The target is a DUF3168 domain-containing protein from Microbulbifer.

Target sequence: MIEQSLTTWLRALGATSVRPLFLQVDDAMPGITYTPVAERSSLGIDGTPDTQVSQIQIDVWALSYNDVKSLAQSVMDLNGFAGDFSGLHVGLVEAARNFEDFDAETRRYRVSIDLTIYS

Starting minibinder sequence: MSEFMLRLAQRLIEAAREEGNEAGARAIEQAKRDYANDPSKEKGEELLRTARRAFPDAENEPEVAAVIMLLEYAVNN

The predicted pose of the binder on its target:
Amino acid sequence: MIEQSLTTWLRALGATSVRPLFLQVDDAMPGITYTPVAERSSLGIDGTPDTQVSQIQIDVWALSYNDVKSLAQSVMDLNGFAGDFSGLHVGLVEAARNFEDFDAETRRYRVSIDLTIYS
Amino acid sequence: MSEFMLRLAQRLIEAAREEGNEAGARAIEQAKRDYANDPSKEKGEELLRTARRAFPDAENEPEVAAVIMLLEYAVNN
Repeated sequence: MIEQSLTTWLRALGATSVRPLFLQVDDAMPGITYTPVAERSSLGIDGTPDTQVSQIQIDVWALSYNDVKSLAQSVMDLNGFAGDFSGLHVGLVEAARNFEDFDAETRRYRVSIDLTIYS
Repeated sequence: MSEFMLRLAQRLIEAAREEGNEAGARAIEQAKRDYANDPSKEKGEELLRTARRAFPDAENEPEVAAVIMLLEYAVNN
């Protein structure tokens, strides 16, 4: 399943906490949340072989601006990846920065990144 | 890509030390320094070889295996 592989990748990049959707208040920082947005088969106009396309929003959270930017850059460095990982064949990973903000209530910085994984 | 390689190497150094593998950590540190001073494919390949030697059972450590696979990707691209 792509979520298990994704969680492993995100921990390998340096995330201390990796959670779907949201982090708990006591989760150790830096943390990453992932939110599956869409999953579909990509079929060509001529009925070419399908590719599974997974669109996932990645939010990187940290207590300092430098930490959040550093981990976010590591996620962005997945852009262009292709290969086999844990039994999952990945044809391409696309990564694009979406936005940055600061959550005043938790005092955490966030960088949001959109991943598209063709597998 | 050279900064990505250095971050991956640092992750492996940390993993080796968490496992008590100081010899592996020091070997990766040296290979990382060599790559930082000369970010060539040859030095990247030596870093990858050093990482594999330090983690001969990486298949049983999914996060380490992931870092090594990303390192291989970075060396070859």

All structures and effects on binding described here are computed predictions, not laboratory measurements.

## Leu70 and Tyr73

Q: What do L70I and Y73R do to the starting binder?

A: The pair is predicted to impair binding. Both original residues, on helix 4, lie against target Phe81, and Tyr73 also covers Gly80 and hydrogen-bonds to the Phe81 backbone. The candidate cannot be placed reliably, so its contacts are unknown, and neither change can be blamed alone.

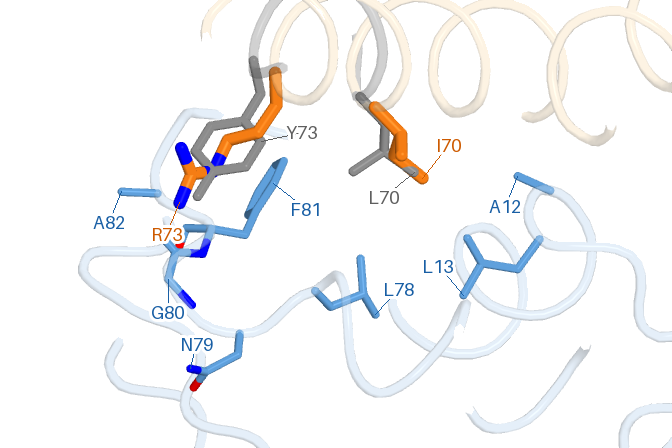
L70I and Y73R near target Leu78, Gly80 and Phe81, with old side chains gray, new ones orange and target residues blue. Here and below, any dashes link polar atoms that lie close in one sampled model; only those that persist from model to model count as bonds in the text.

## Arg7 and Tyr73

Q: How does R7P fare together with Y73L?

A: It ranks lower than the start, and its placement is uncertain. Binder Arg7, on helix 1, hydrogen-bonds to target Ser74 and forms a salt bridge with Asp77. Proline can do neither and tends to disrupt helices, while leucine lacks tyrosine's ring. Either change could be responsible.

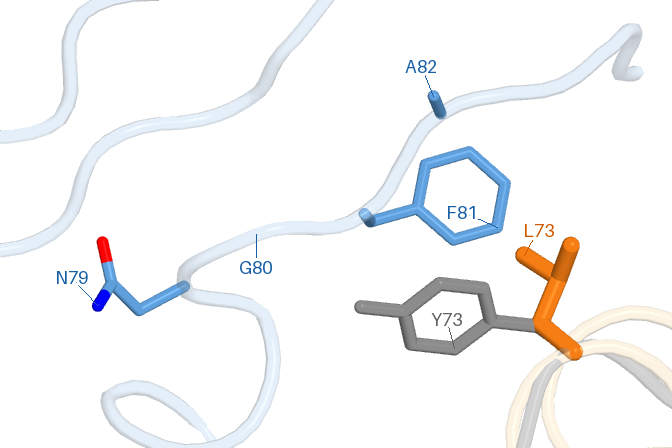
Y73L, laid onto the earlier design's pose, near target Gly80 and Phe81.

## Phe4 and Tyr73

Q: What happens with F4K and Y73V?

A: Predicted affinity decreases, and no dependable binding arrangement emerges. Binder Phe4, on helix 1, rests against target Leu13 and Asp77. Removing its ring along with that of Tyr73 may cost too much nonpolar contact. The start remains the running best.

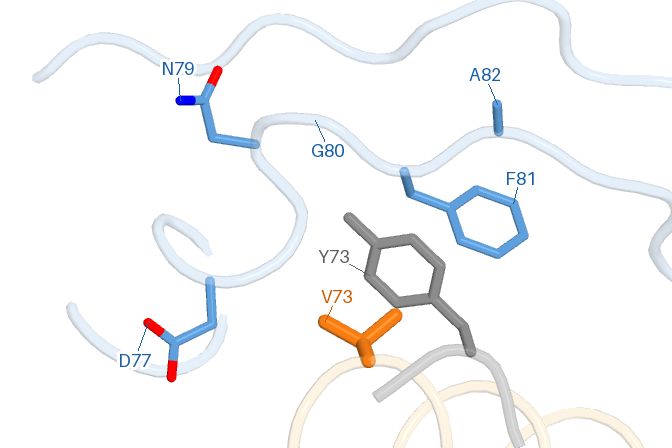
Y73V near target Asn79, Gly80 and Phe81.

## Met1 and Met5

Q: What is the effect of M1N with M5A?

A: Predicted affinity increases greatly, and this candidate becomes the running best. Neither methionine had a steady contact with the target. Asn1, at the binder's N-terminus, now hydrogen-bonds to target Asp77, while Ala5 in helix 1 makes no lasting contact. Binder Arg11 also gains a hydrogen bond to the target's Ala12 backbone. These bonds may explain the gain, but the two changes are never tested separately.

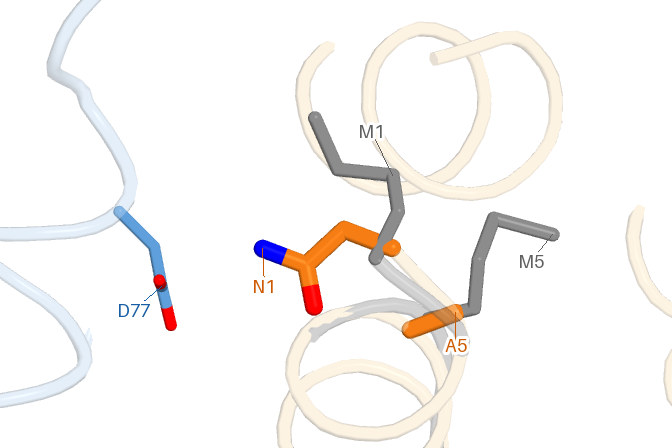
M1N and M5A, with target Asp77.

## Arg7 and Glu63

Q: How do R7Q and E63S compare with the running best?

A: The candidate ranks far lower. Gln7 keeps the hydrogen bond to target Ser74 but loses the Asp77 salt bridge and a contact with Gln73. On helix 4, Glu63 lay against target Arg11, whereas Ser63 only grazes Thr8 and Ala12. Binder Tyr73 also loses its bond to the target's Phe81 backbone. Each change removes a charge complementary to the target, so both may contribute.

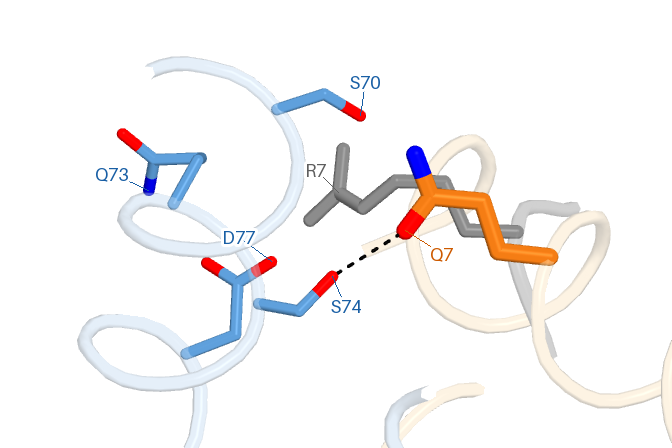
R7Q near target Gln73, Ser74 and Asp77.

## Arg7

Q: What does R7F do by itself?

A: It is predicted to be strongly deleterious. The ring meets target Leu13 and Ser74 but cannot supply arginine's hydrogen bond or salt bridge. Other binder contacts also disappear: Asn1 with target Asp77, Phe4 with Ser74, and Arg11 with Gly14. Arginine's polar contacts probably help seat helix 1.

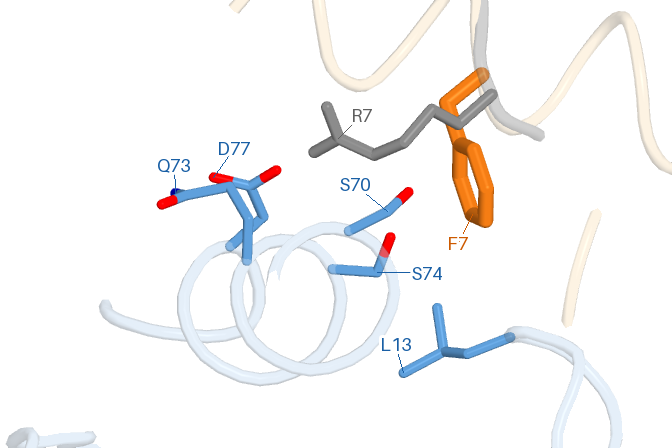
R7F near target Leu13, Ser74 and Asp77.

## Met69

Q: Does M69Q alter predicted binding?

A: The change is predicted to be neutral and is not kept. Met69, on helix 4, touches target Phe81 and Phe85. Glutamine retains Phe85 and exchanges the Phe81 contact for a hydrogen bond to the Asp84 backbone, apparently an even trade.

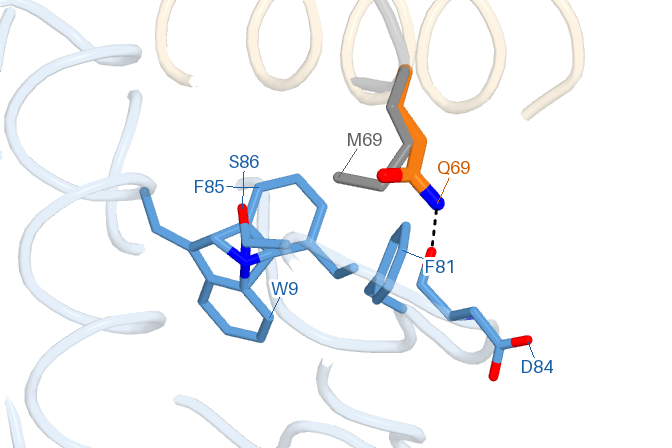
M69Q near target Phe81, Asp84 and Phe85.

## Arg11

Q: What follows from R11Y in helix 1?

A: Predicted affinity decreases sharply. Binder Arg11 hydrogen-bonds to the backbone of target Arg11 and Ala12 and lies against Gly14. The candidate has no reliable placement, but a stiff tyrosine ring probably cannot mimic a flexible arginine donating hydrogen bonds to backbone carbonyls.

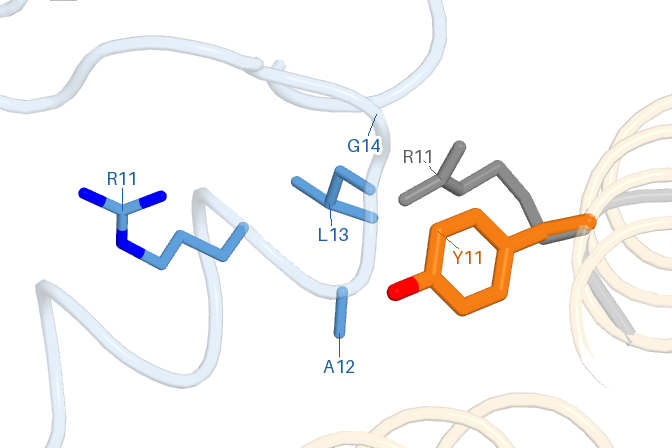
R11Y, laid onto the earlier design's pose, near target Arg11, Ala12 and Gly14.

## Tyr73

Q: What comes of removing a hydroxyl with Y73F?

A: This is predicted to improve binding and joins the running best. Tyrosine hydrogen-bonded to the backbone of target Asn79 and Phe81. Phenylalanine gives up those bonds but stays against Gly80 and Phe81. The ring seems to be what matters, and the hydroxyl's bonds may not have repaid the cost of shedding its water.

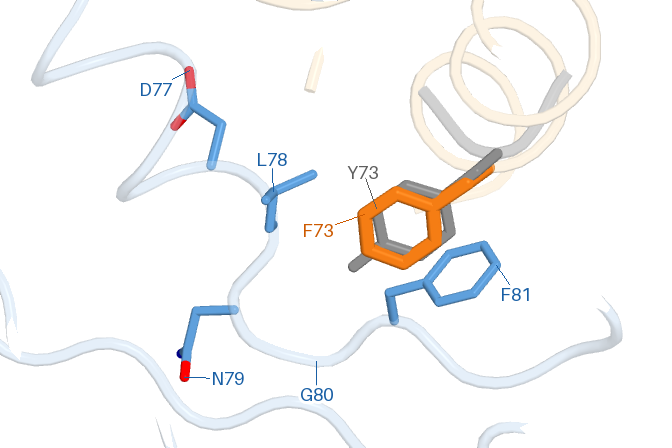
Y73F near target Asn79, Gly80 and Phe81.

## Ala65

Q: Does A65Q in helix 4 make a difference?

A: The candidate ranks about level with the running best, so alanine stays. Neither side chain makes steady contact with the target, which fits the neutral result.

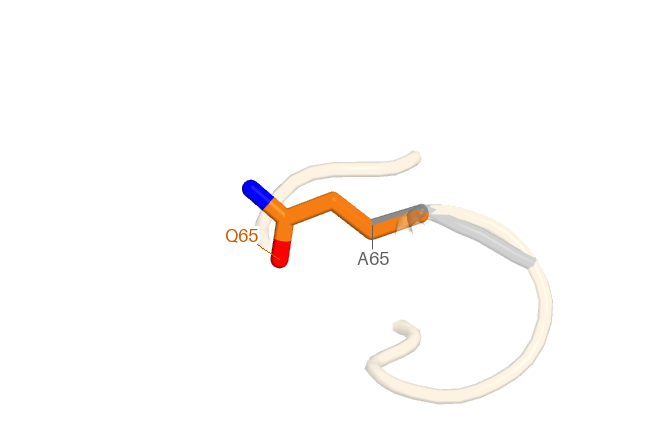
A65Q, with no target residue close enough to be drawn.

## Phe73

Q: How does the binder respond to F73I?

A: It is far inferior by the score, and its position on the target becomes uncertain. Isoleucine is hydrophobic too, but its short, branched shape probably cannot cover target Gly80 and Phe81 as a flat ring does. This single change supports the idea that losing the ring also hurt the earlier Tyr73 candidates.

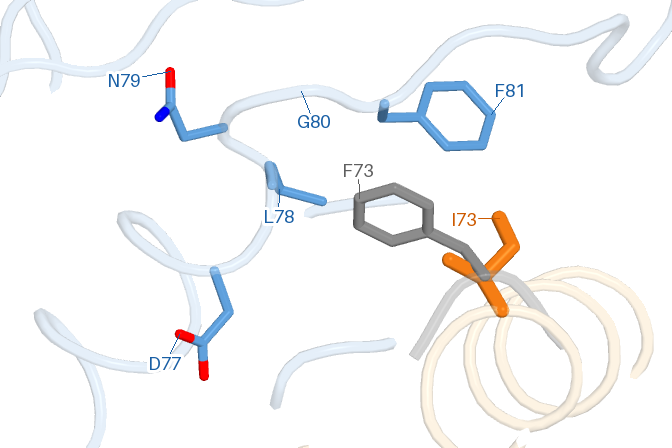
F73I near target Gly80 and Phe81.

## Pro62 and Ala66

Q: What results from P62Y and A66E in helix 4?

A: Together they are predicted to be deleterious. Pro62 brushed target Thr8, and Tyr62 finds no steady partner. Glu66 keeps alanine's contact with target Phe85, reaches Thr8 and hydrogen-bonds to Ser86. These added contacts do not explain the decline. Placing a charge beside Phe85 may be costly, or proline may help shape the helix.

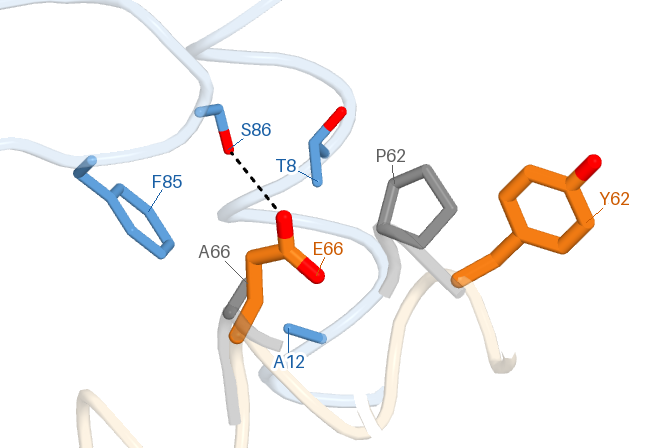
P62Y and A66E near target Thr8, Phe85 and Ser86.

## Leu70

Q: What does L70F do on its own?

A: Predicted affinity increases, and the change is carried forward. Leucine touched target Leu78 and Phe81. Phenylalanine keeps both and also reaches Trp9 and Leu13, suggesting that the larger ring fills this hydrophobic patch more completely.

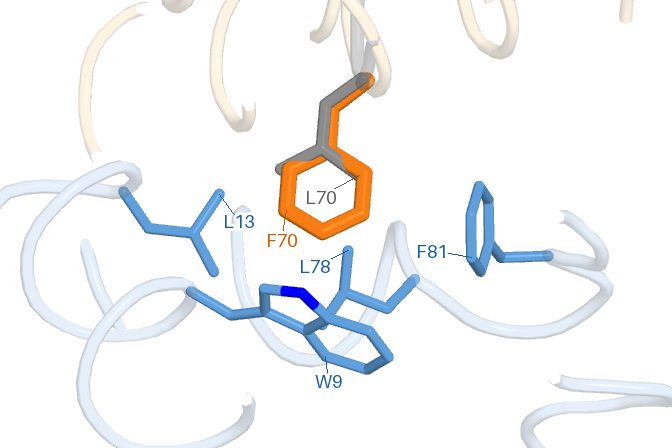
L70F among target Trp9, Leu13, Leu78 and Phe81.

## Phe4

Q: Where does F4I rank?

A: It ranks much lower than the running best. Phe4 spans target Leu13, Ser74, Asp77 and Leu78, while isoleucine reaches only Asp77. Binder Asn1 and Arg7 lose their hydrogen bonds to target Asp77 and Ser74, respectively, and binder Arg11 leaves Gly14. The ring appears to anchor helix 1 so that its neighbors can engage.

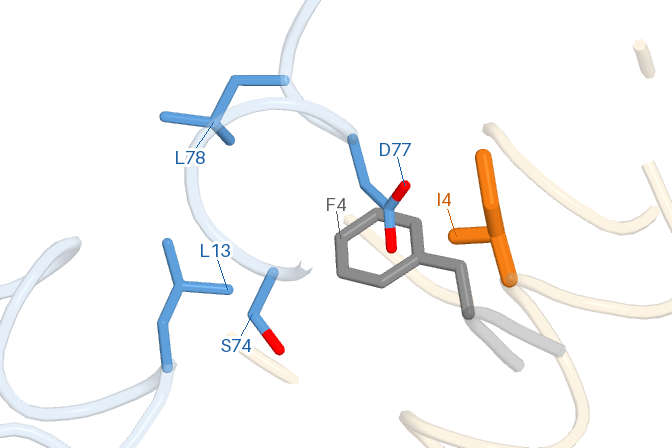
F4I near target Leu13, Ser74, Asp77 and Leu78.

## Phe70 and Phe73

Q: What happens when F70M is combined with F73L?

A: The pair is predicted to impair binding severely. Met70 retains only target Leu13, losing Trp9, Leu78 and Phe81. Leu73 keeps target Phe81 and picks up Phe85 but leaves Leu78 and Gly80. Binder Met69 also loses Phe81. These aliphatic side chains seem to fit the patch less well than the rings, though each one's share is unknown.

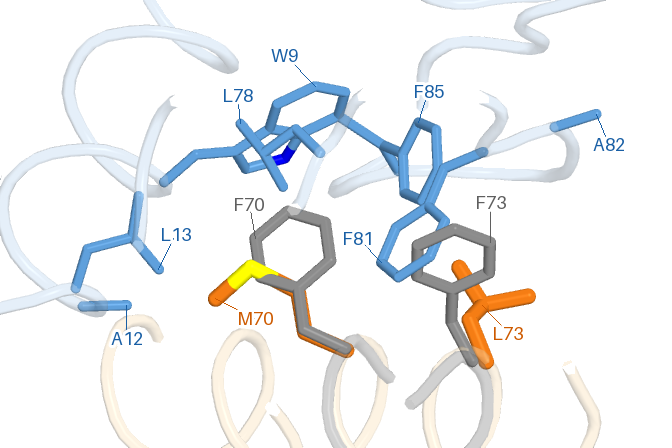
F70M and F73L near target Trp9, Leu13, Leu78, Phe81 and Phe85.

## Arg7 and Phe70

Q: How do R7K and F70L perform?

A: The candidate is inferior by the score and is not kept. Lysine preserves the positive charge but hydrogen-bonds to target Ser70, through side chain and backbone, instead of engaging Ser74 and Asp77. Leu70 gives up target Trp9 and Leu13, and binder Phe4 loses Leu78. Reversing L70F could itself account for the decline, leaving lysine's effect unresolved.

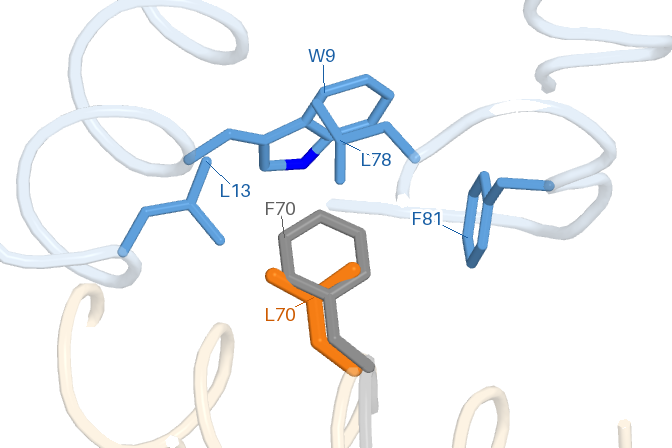
F70L near target Trp9, Leu13, Leu78 and Phe81.

## What the predictions favor

The best design overall carries M1N, M5A, L70F and Y73F. It ranks far higher than the start, and its interface is predicted with confidence.

Final sequence: NSEFALRLAQRLIEAAREEGNEAGARAIEQAKRDYANDPSKEKGEELLRTARRAFPDAENEPEVAAVIMFLEFAVNN

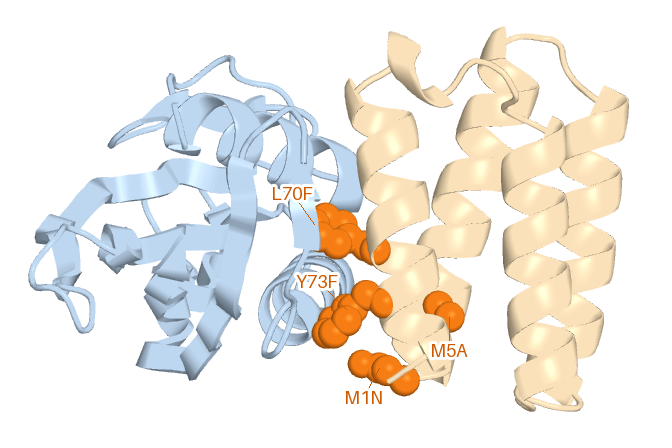
The whole final complex, with the target pale blue, the binder pale orange and side chains that differ from the start as orange spheres.

The predictions favor phenylalanine at binder positions 4, 70 and 73, covering the target surface formed by Trp9, Leu13, Leu78, Gly80 and Phe81. Hydrophobicity alone seems insufficient, since aliphatic side chains rank lower at each position when compared singly.

Around this core, they favor arginine at binder position 7 for target Ser74 and Asp77, and at position 11 for the backbone of target Arg11 and Ala12. Asn1, also bonded to Asp77, is favored in combination with Ala5. Binder Glu63, Ala66 and Val67 meet target Arg11, Phe85 and Ala12, respectively, though none is tested alone. Positions 65 and 69 tolerate glutamine.

The predictions argue against removing the aromatic rings, replacing either interface arginine with an aromatic residue, or assuming that an extra hydrogen bond will improve binding.